Student: A phenylalanine at the end of a helix juts toward this antibody Fv. The target is a bacterial FCP1 homology domain-containing protein.

Target: MKNREWHKEKIVSIDFDGVLSQYNGWEGEDITGKPIIGAKDFILRLIESGYKPVVFTTRNPELISSWLNEFGFPDIEVTNTKYPSLVYIDDRCVKFDGDFSKLDSDLKDYDVYWRKKDNRIFDSLKDSKK

Starting Fv: VH: EVQLQQSGPELVQPGASVKISCKTSGYGLALFDKHWVKQSHGKSLEWIGGIYYKNGKTSYKQSFKDKATLTVDKSSSTAYMELNSLTSEDSAVYYCATNAFLYWGQGTLVTVSA VL: DILLTQSPAILSVSPGERVSFSCRASQSIDFYLHWFQQRINGSPRLLIEYADQLASGIPSRFSGSGSGTDFTLTINSVESEDIADYYCQQNYKKPYTFGSGTKLEIK

Computed backbone of the complex, before any changes:
Amino acid sequence: MKNREWHKEKIVSIDFDGVLSQYNGWEGEDITGKPIIGAKDFILRLIESGYKPVVFTTRNPELISSWLNEFGFPDIEVTNTKYPSLVYIDDRCVKFDGDFSKLDSDLKDYDVYWRKKDNRIFDSLKDSKK
Amino acid sequence: EVQLQQSGPELVQPGASVKISCKTSGYGLALFDKHWVKQSHGKSLEWIGGIYYKNGKTSYKQSFKDKATLTVDKSSSTAYMELNSLTSEDSAVYYCATNAFLYWGQGTLVTVSA
Amino acid sequence: DILLTQSPAILSVSPGERVSFSCRASQSIDFYLHWFQQRINGSPRLLIEYADQLASGIPSRFSGSGSGTDFTLTINSVESEDIADYYCQQNYKKPYTFGSGTKLEIK
Repeated sequence: MKNREWHKEKIVSIDFDGVLSQYNGWEGEDITGKPIIGAKDFILRLIESGYKPVVFTTRNPELISSWLNEFGFPDIEVTNTKYPSLVYIDDRCVKFDGDFSKLDSDLKDYDVYWRKKDNRIFDSLKDSKK
Repeated sequence: EVQLQQSGPELVQPGASVKISCKTSGYGLALFDKHWVKQSHGKSLEWIGGIYYKNGKTSYKQSFKDKATLTVDKSSSTAYMELNSLTSEDSAVYYCATNAFLYWGQGTLVTVSA
Repeated sequence: DILLTQSPAILSVSPGERVSFSCRASQSIDFYLHWFQQRINGSPRLLIEYADQLASGIPSRFSGSGSGTDFTLTINSVESEDIADYYCQQNYKKPYTFGSGTKLEIK
């Protein structure tokens, strides 16, 4: 990373799949969905309010930049690197408030919306704590 | 709101050139790539080409490669299209639009006098 | 180049009627089909993006459907302000192309 003054940039990191684009689980590097309704308007409102939206993705940044252009988004930064940000917007996250007991419960109840209910990936963590 | 303001109408002689401007506003600096569209009398809409705001890279419909030149001035958030060697067939309304044609300018009438 | 064929060239309907506009692509363009309205002396205005997504600020009486090669724009209950020309446009591959348009007239 260059000599960036992160605290001055007011970065909001936004996941691509399932936040900006419709997502039904991983289908390959080149397979992406349509924009989620309201995504472009949200990005524009962030910029208007003085924040810097940055797309934080596991996908190829050049592919996602082309997708953003193709679907009419403004030119915004895309990165594979986790930037210091004011907030991280992701459809798959758990808010941590300092309580690890609550975190265990949140993980146990977490359901990945594009999978069937019995595909909970965190059940083994609970068993190993005993 | 994103707004695209184009330069005013042009009345020119055959063989001349014109340069049409398209200034983007509404969110301070323009962040959108620009595309240009020709609309001949009657209704035909025809993509001319596009320019990437960040690096100035262009793409053109083949029939316009020798007719149109697209440039961008980042400091003024203004895109330009220059049309050269004008003939009566170039008389049309010319629009600028953002990538994917979400936002459009008001159009610039170019009339090439016979 | 991808040809977009719009039919009919002119639609003439009474207020309150349901009307449908057809756009057919010469090859599959997946969902990369947009619909525009252009009133007399106006700029094109986006109505439907990506075949079926209503653009911001557009009345809910407008809707779009289709994929691949056959696409439809529908106005559920036509109003007098809908007098305009309607264009489809493909954003699948360059050169980007527009249909020849359909004129909506209201009796």

How do they meet?

Tutor: That is Phe71, surrounded by L:Phe31, L:Tyr32 and L:Tyr50. Nearby, H:Phe32 covers Leu44, Phe73 and Pro74. H: and L: mark the heavy and light chains, unprefixed residues are the target's, and numbering is sequential along each chain. All structures and outcomes here come from computation, not measurement. The best design so far is our template.

Student: With H:G28L, H:K54R and L:Y50F, is binding tightened or loosened?

Tutor: Tightened, by the look of the prediction. In CDR-H1, H:Leu28 reaches Leu44, Ile47 and Glu48, displacing H:Tyr27's contacts on that helix. H:Arg54 trades lysine's salt bridge to Asp75 for a backbone hydrogen bond and packing that extends to Glu77. L:Phe50 stays against Phe71 but loses Pro35 and tyrosine's hydrogen bonds. Broader packing may outweigh those losses, though no single change can be credited. All three enter the template.

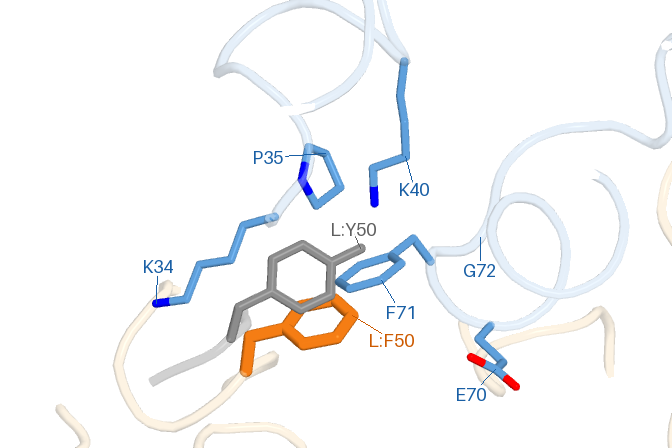
L:Y50F near Pro35, Lys40 and Phe71, with the old side chain gray, the new one orange and target residues blue. Dashes in these pictures mark polar contacts in a single prediction; the text goes by what most predictions agree on, which may be fewer bonds.

Student: Would ordering H:L31R give me a better binder than I have now?

Tutor: No, a far worse one is predicted. H:Leu31 rests on Ile47 and pairs its backbone with Asp75's. Arginine adds a hydrogen bond to that backbone but leaves Ile47, and H:Tyr53 loses its bond to Asp75. In this template, the nonpolar contact may be worth more.

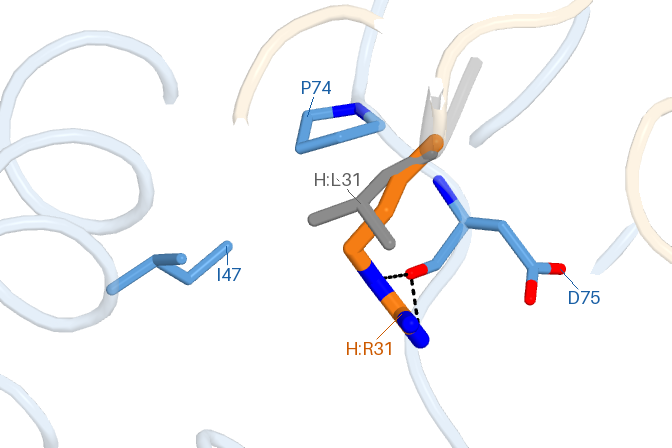
H:L31R beside Ile47, Pro74 and Asp75.

Student: What is your best estimate: does H:G26Y strengthen, weaken or preserve binding?

Tutor: Strengthens, by this estimate, so it joins the template. Glycine has no lasting contact, and tyrosine only grazes Glu48, which hardly explains the gain.

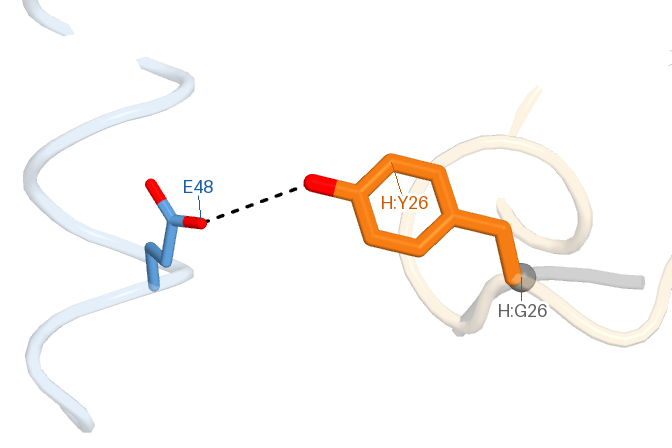
H:G26Y beside Glu48.

Student: Could H:Y27W, H:F32V and H:K57H cost the binder some grip?

Tutor: Yes, the predicted grip loosens greatly, and the design cannot be placed reliably on the target. In the template, H:Tyr27 only brushes Ile47, as H:Lys57 does Glu62, while H:Phe32 covers the hydrophobic patch. Valine may be too short for that job, though its effect isn't isolated.

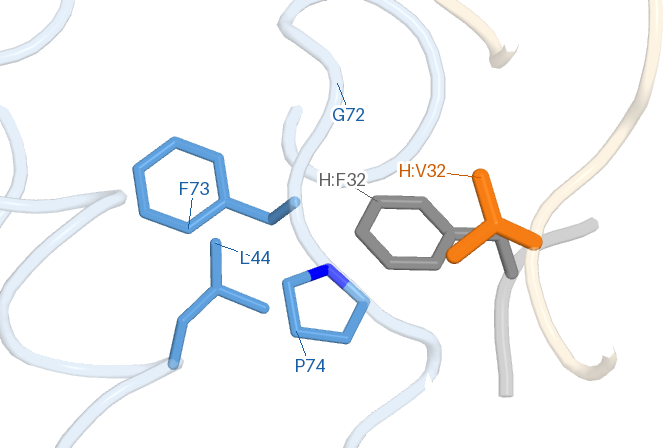
H:F32V with Leu44, Phe73 and Pro74.

Student: With H:Y52H, L:N91H and L:Y96K, does binding tighten or loosen?

Tutor: It loosens in the model. H:His52 gives up tyrosine's packing against Ser65, and H:Asp33 loses packing on Asn69 and Asp75. L:His91 keeps the hydrogen bond to Glu70's backbone and adds contact with Phe71, while L:Lys96 turns a faint touch on Glu70 into a salt bridge. Those additions apparently don't repay the losses.

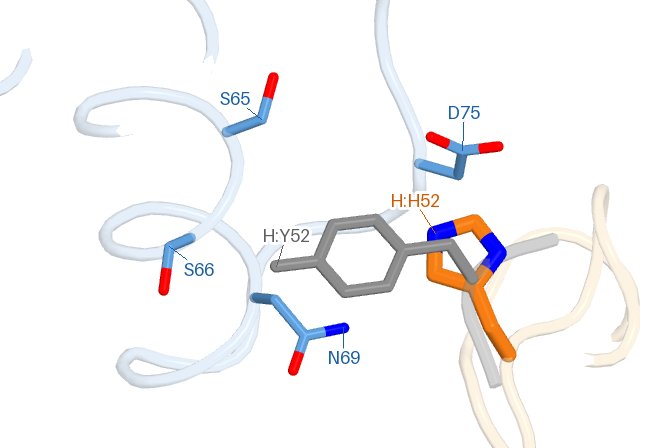
H:Y52H near Ser65, Asn69 and Asp75.

Student: Would H:Y26R with H:L28F be a better binder to order?

Tutor: No, it is expected to be worse. H:Arg26 forms a salt bridge with Glu48, which tyrosine only skims. H:Phe28 keeps Glu48 but exchanges Ile47 for Leu44. An exposed salt bridge may earn little, or the ring may fit this helix less well.

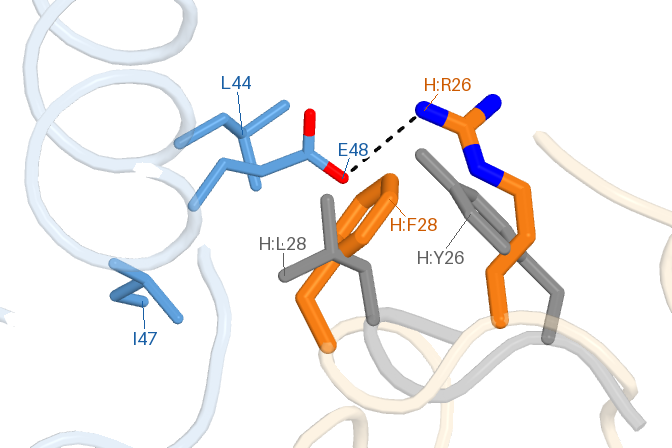
H:Y26R and H:L28F with Leu44, Ile47 and Glu48.

Student: And your estimate for H:L31R, now that H:Tyr26 is present?

Tutor: It greatly weakens predicted binding again. Arginine keeps the backbone pairing and even forms a salt bridge with Asp75, but the Ile47 contact and H:Asp33's packing disappear. Matching charges seems insufficient in this version of the loop.

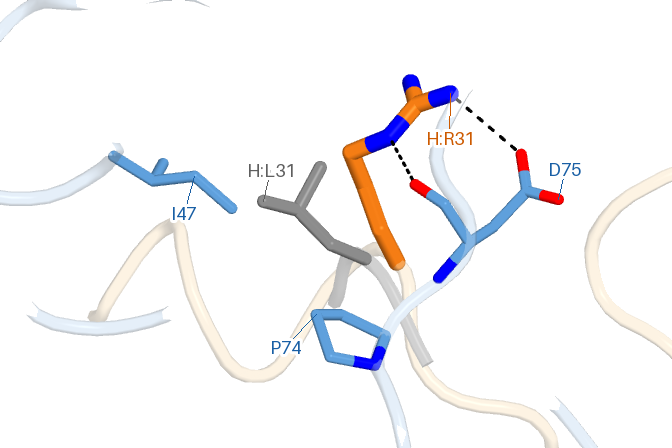
H:L31R with Ile47, Pro74 and Asp75.

Student: Could H:Y26W and H:R54E cost some grip?

Tutor: Yes, the modelled grip loosens. H:Trp26 loses even the light touch on Glu48. H:Glu54 retains the Asp75 contacts but not arginine's reach to Ile76 and Glu77. A carboxylate probably suits this acidic stretch poorly, though either change could be responsible.

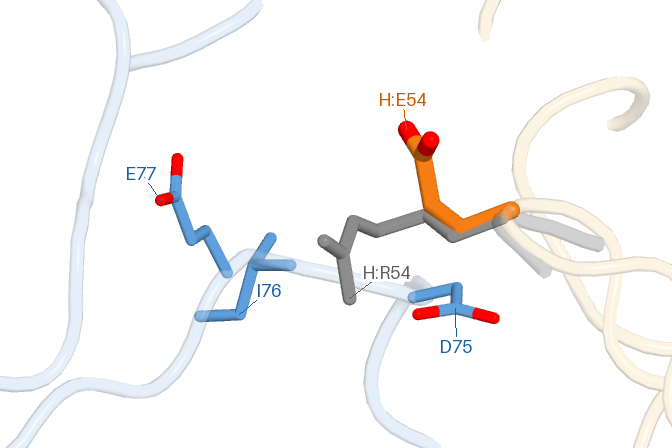
H:R54E beside Asp75, Ile76 and Glu77.

Student: With H:F32I, H:N99Y and L:Y96H, is binding tightened or loosened?

Tutor: Greatly loosened, the prediction suggests, with no trustworthy bound arrangement. The design replaces both the ring on the hydrophobic patch and H:Asn99, which hydrogen-bonds to the backbones of Asn69 and Phe73. Branched isoleucine or bulky tyrosine may fit badly there. L:Tyr96, only brushing Asn69 and Glu70, has less to lose.

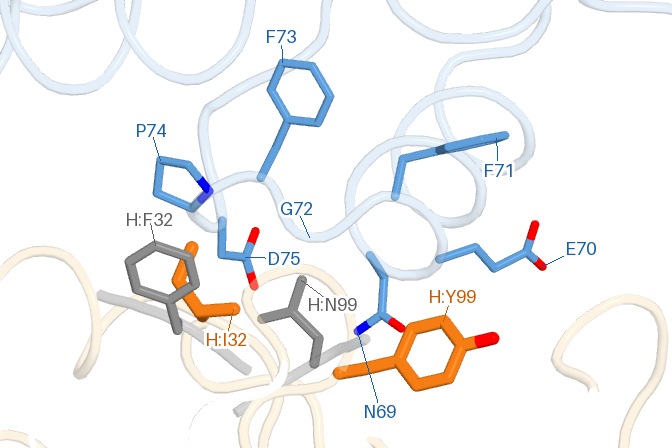
H:F32I and H:N99Y overlaid on the template's pose, near Asn69, Phe73 and Pro74.

Student: Would ordering H:L31Y, H:D33K and H:L102S get me a better binder?

Tutor: No, the forecast is far worse, and the new contacts are too uncertain to read. In the template, H:Leu31 meets Ile47, H:Asp33 hydrogen-bonds to Asn69, and H:Leu102 lies against Gly72. Disturbing any of these could matter.

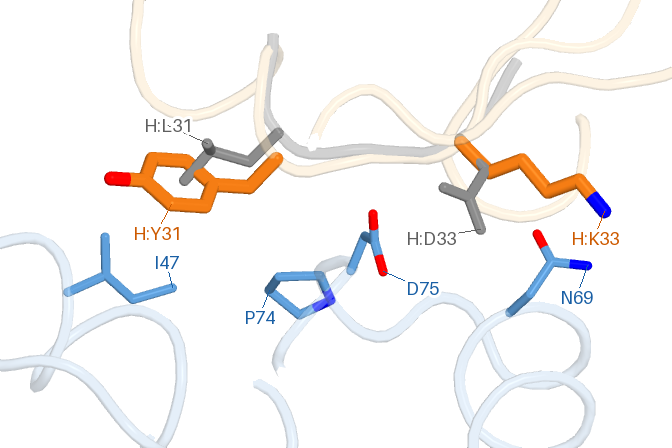
H:L31Y and H:D33K with Ile47, Asn69, Pro74 and Asp75.

Student: Do you estimate that H:L28G with H:F32M strengthens, weakens or preserves binding?

Tutor: Strengthens, by this estimate, and both enter the template. H:Met32 covers Leu44, Phe73 and Pro74 just as phenylalanine does. H:Gly28 sheds leucine's packing, but it and H:Tyr27 gain backbone hydrogen bonds to Glu48. H:Tyr26 settles against Glu48 too, and H:Leu31 moves from Ile47 to Pro74. The loop seems to reseat itself, perhaps helped by the flexibility of both new residues.

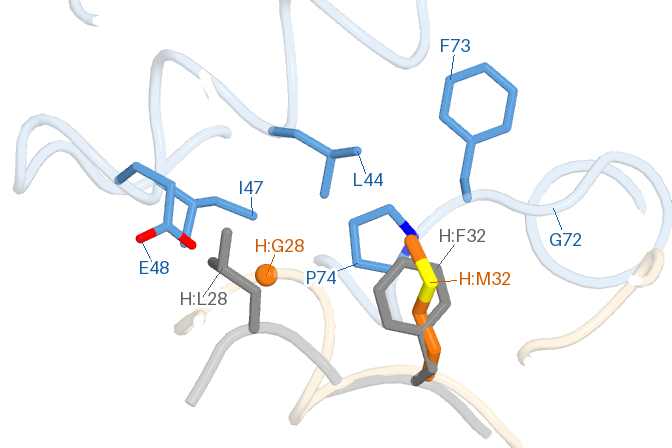
H:L28G and H:F32M with Leu44, Glu48, Phe73 and Pro74.

Student: Could H:L29T cost the binder some of its hold?

Tutor: Yes, the computed hold loosens. Either residue just skims Leu44, and although H:Leu102 loses Gly72, the local contacts don't explain the result.

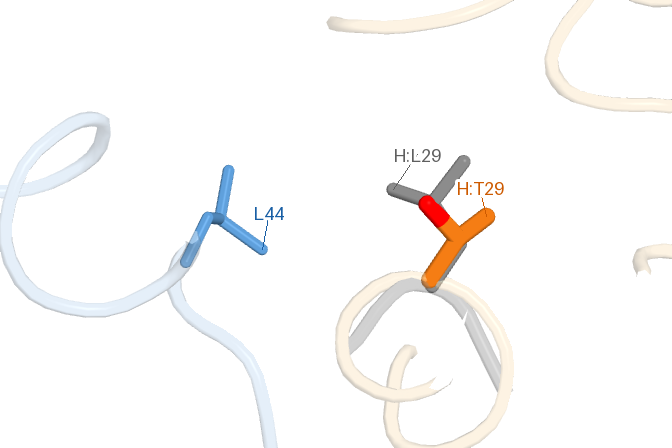
H:L29T beside Leu44.

Student: With L:D52Q, is binding tighter or looser?

Tutor: Looser, going by the model. L:Asp52 in CDR-L2 forms a salt bridge with Lys34, whereas neutral glutamine finds no stable partner. L:Phe50 also loses its backbone hydrogen bond to Lys34, so the negative charge probably holds that lysine in place.

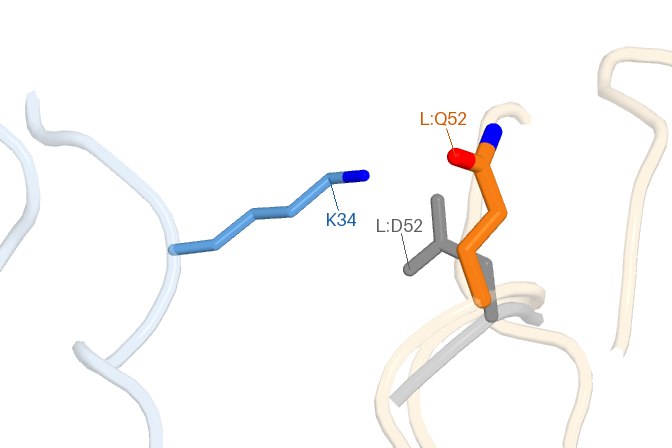
L:D52Q beside Lys34.

Student: Would ordering H:L31R, H:L102I and L:Y32K give me a better binder?

Tutor: Yes, a better one is predicted, and it becomes the template. H:Arg31 leaves Pro74 but keeps the backbone pairing with Asp75, adding a hydrogen bond and a salt bridge there. L:Lys32 replaces tyrosine's hydrogen bond and packing around Glu70 and Phe71 with a salt bridge to Glu70. H:Ile102 keeps Lys40 and drops Gly72. Arginine may be acceptable now because the reseated loop has no Ile47 contact to lose, or the accompanying changes may carry it.

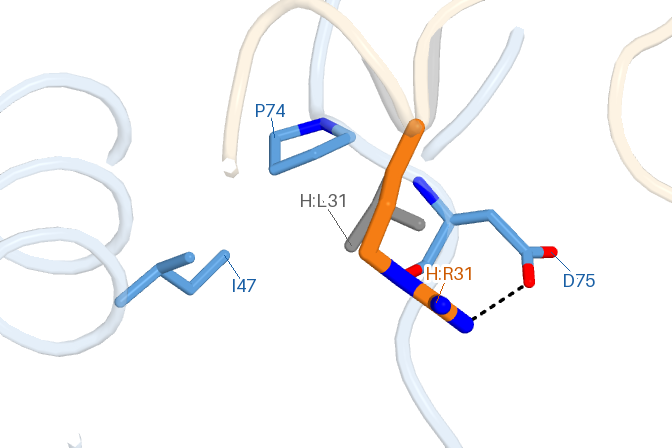
H:L31R near Ile47, Pro74 and Asp75.

Student: What is your best estimate for H:R54T with L:F50L?

Tutor: Predicted binding is about the same, so the template stays. H:Thr54 still touches Asp75 but loses the salt bridge and the hydrogen bonds to Ser65 and Ile76. L:Leu50 keeps Phe71, gains Pro35 and loses the bond to Lys34. The effects may cancel, or both may be small.

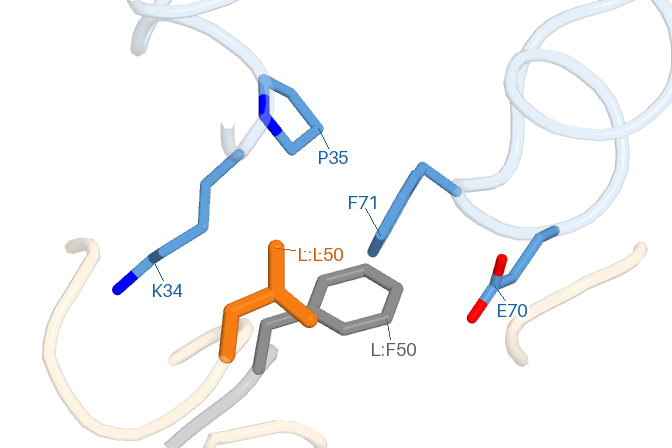
L:F50L with Lys34, Pro35 and Phe71.

Student: Which design is best overall?

Tutor: The one carrying H:G26Y, H:L31R, H:F32M, H:K54R, H:L102I, L:Y32K and L:Y50F. It is predicted to bind far better than the start, with a confidently modelled interface.

Its sequence: VH: EVQLQQSGPELVQPGASVKISCKTSYYGLARMDKHWVKQSHGKSLEWIGGIYYRNGKTSYKQSFKDKATLTVDKSSSTAYMELNSLTSEDSAVYYCATNAFIYWGQGTLVTVSA VL: DILLTQSPAILSVSPGERVSFSCRASQSIDFKLHWFQQRINGSPRLLIEFADQLASGIPSRFSGSGSGTDFTLTINSVESEDIADYYCQQNYKKPYTFGSGTKLEIK

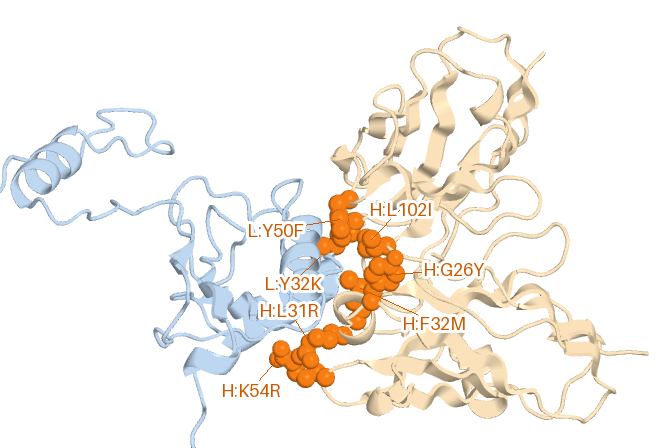
The whole final complex, with the target pale blue, the binder pale orange and side chains that differ from the start as orange spheres.

Student: So what does this target want from a binder?

Tutor: The predictions favor a hydrophobic center ringed by matched charges. At the center, H:Met32 covers Leu44, Phe73 and Pro74, while L:Phe31 and a nonpolar residue at L:50 flank Phe71. H:Asp33 and H:Asn99 supply compact hydrogen-bonding groups near Asn69, and H:Tyr26 and the backbone around H:Gly28 engage Glu48. At the rim, L:Asp52 and L:Glu49 face Lys34 and Lys40, L:Lys32 faces Glu70, and H:Arg31 and H:Arg54 face Asp75, although those basic residues succeed only in combined changes.

The predictions disfavor neutralizing L:Asp52, threonine at H:29, and H:Arg31 added alone to a loop bearing H:Leu28 and H:Phe32. Less certainly, they argue against valine or isoleucine at H:32 and an acid at H:54. A new salt bridge is no assurance of a predicted gain when packing is lost along with it.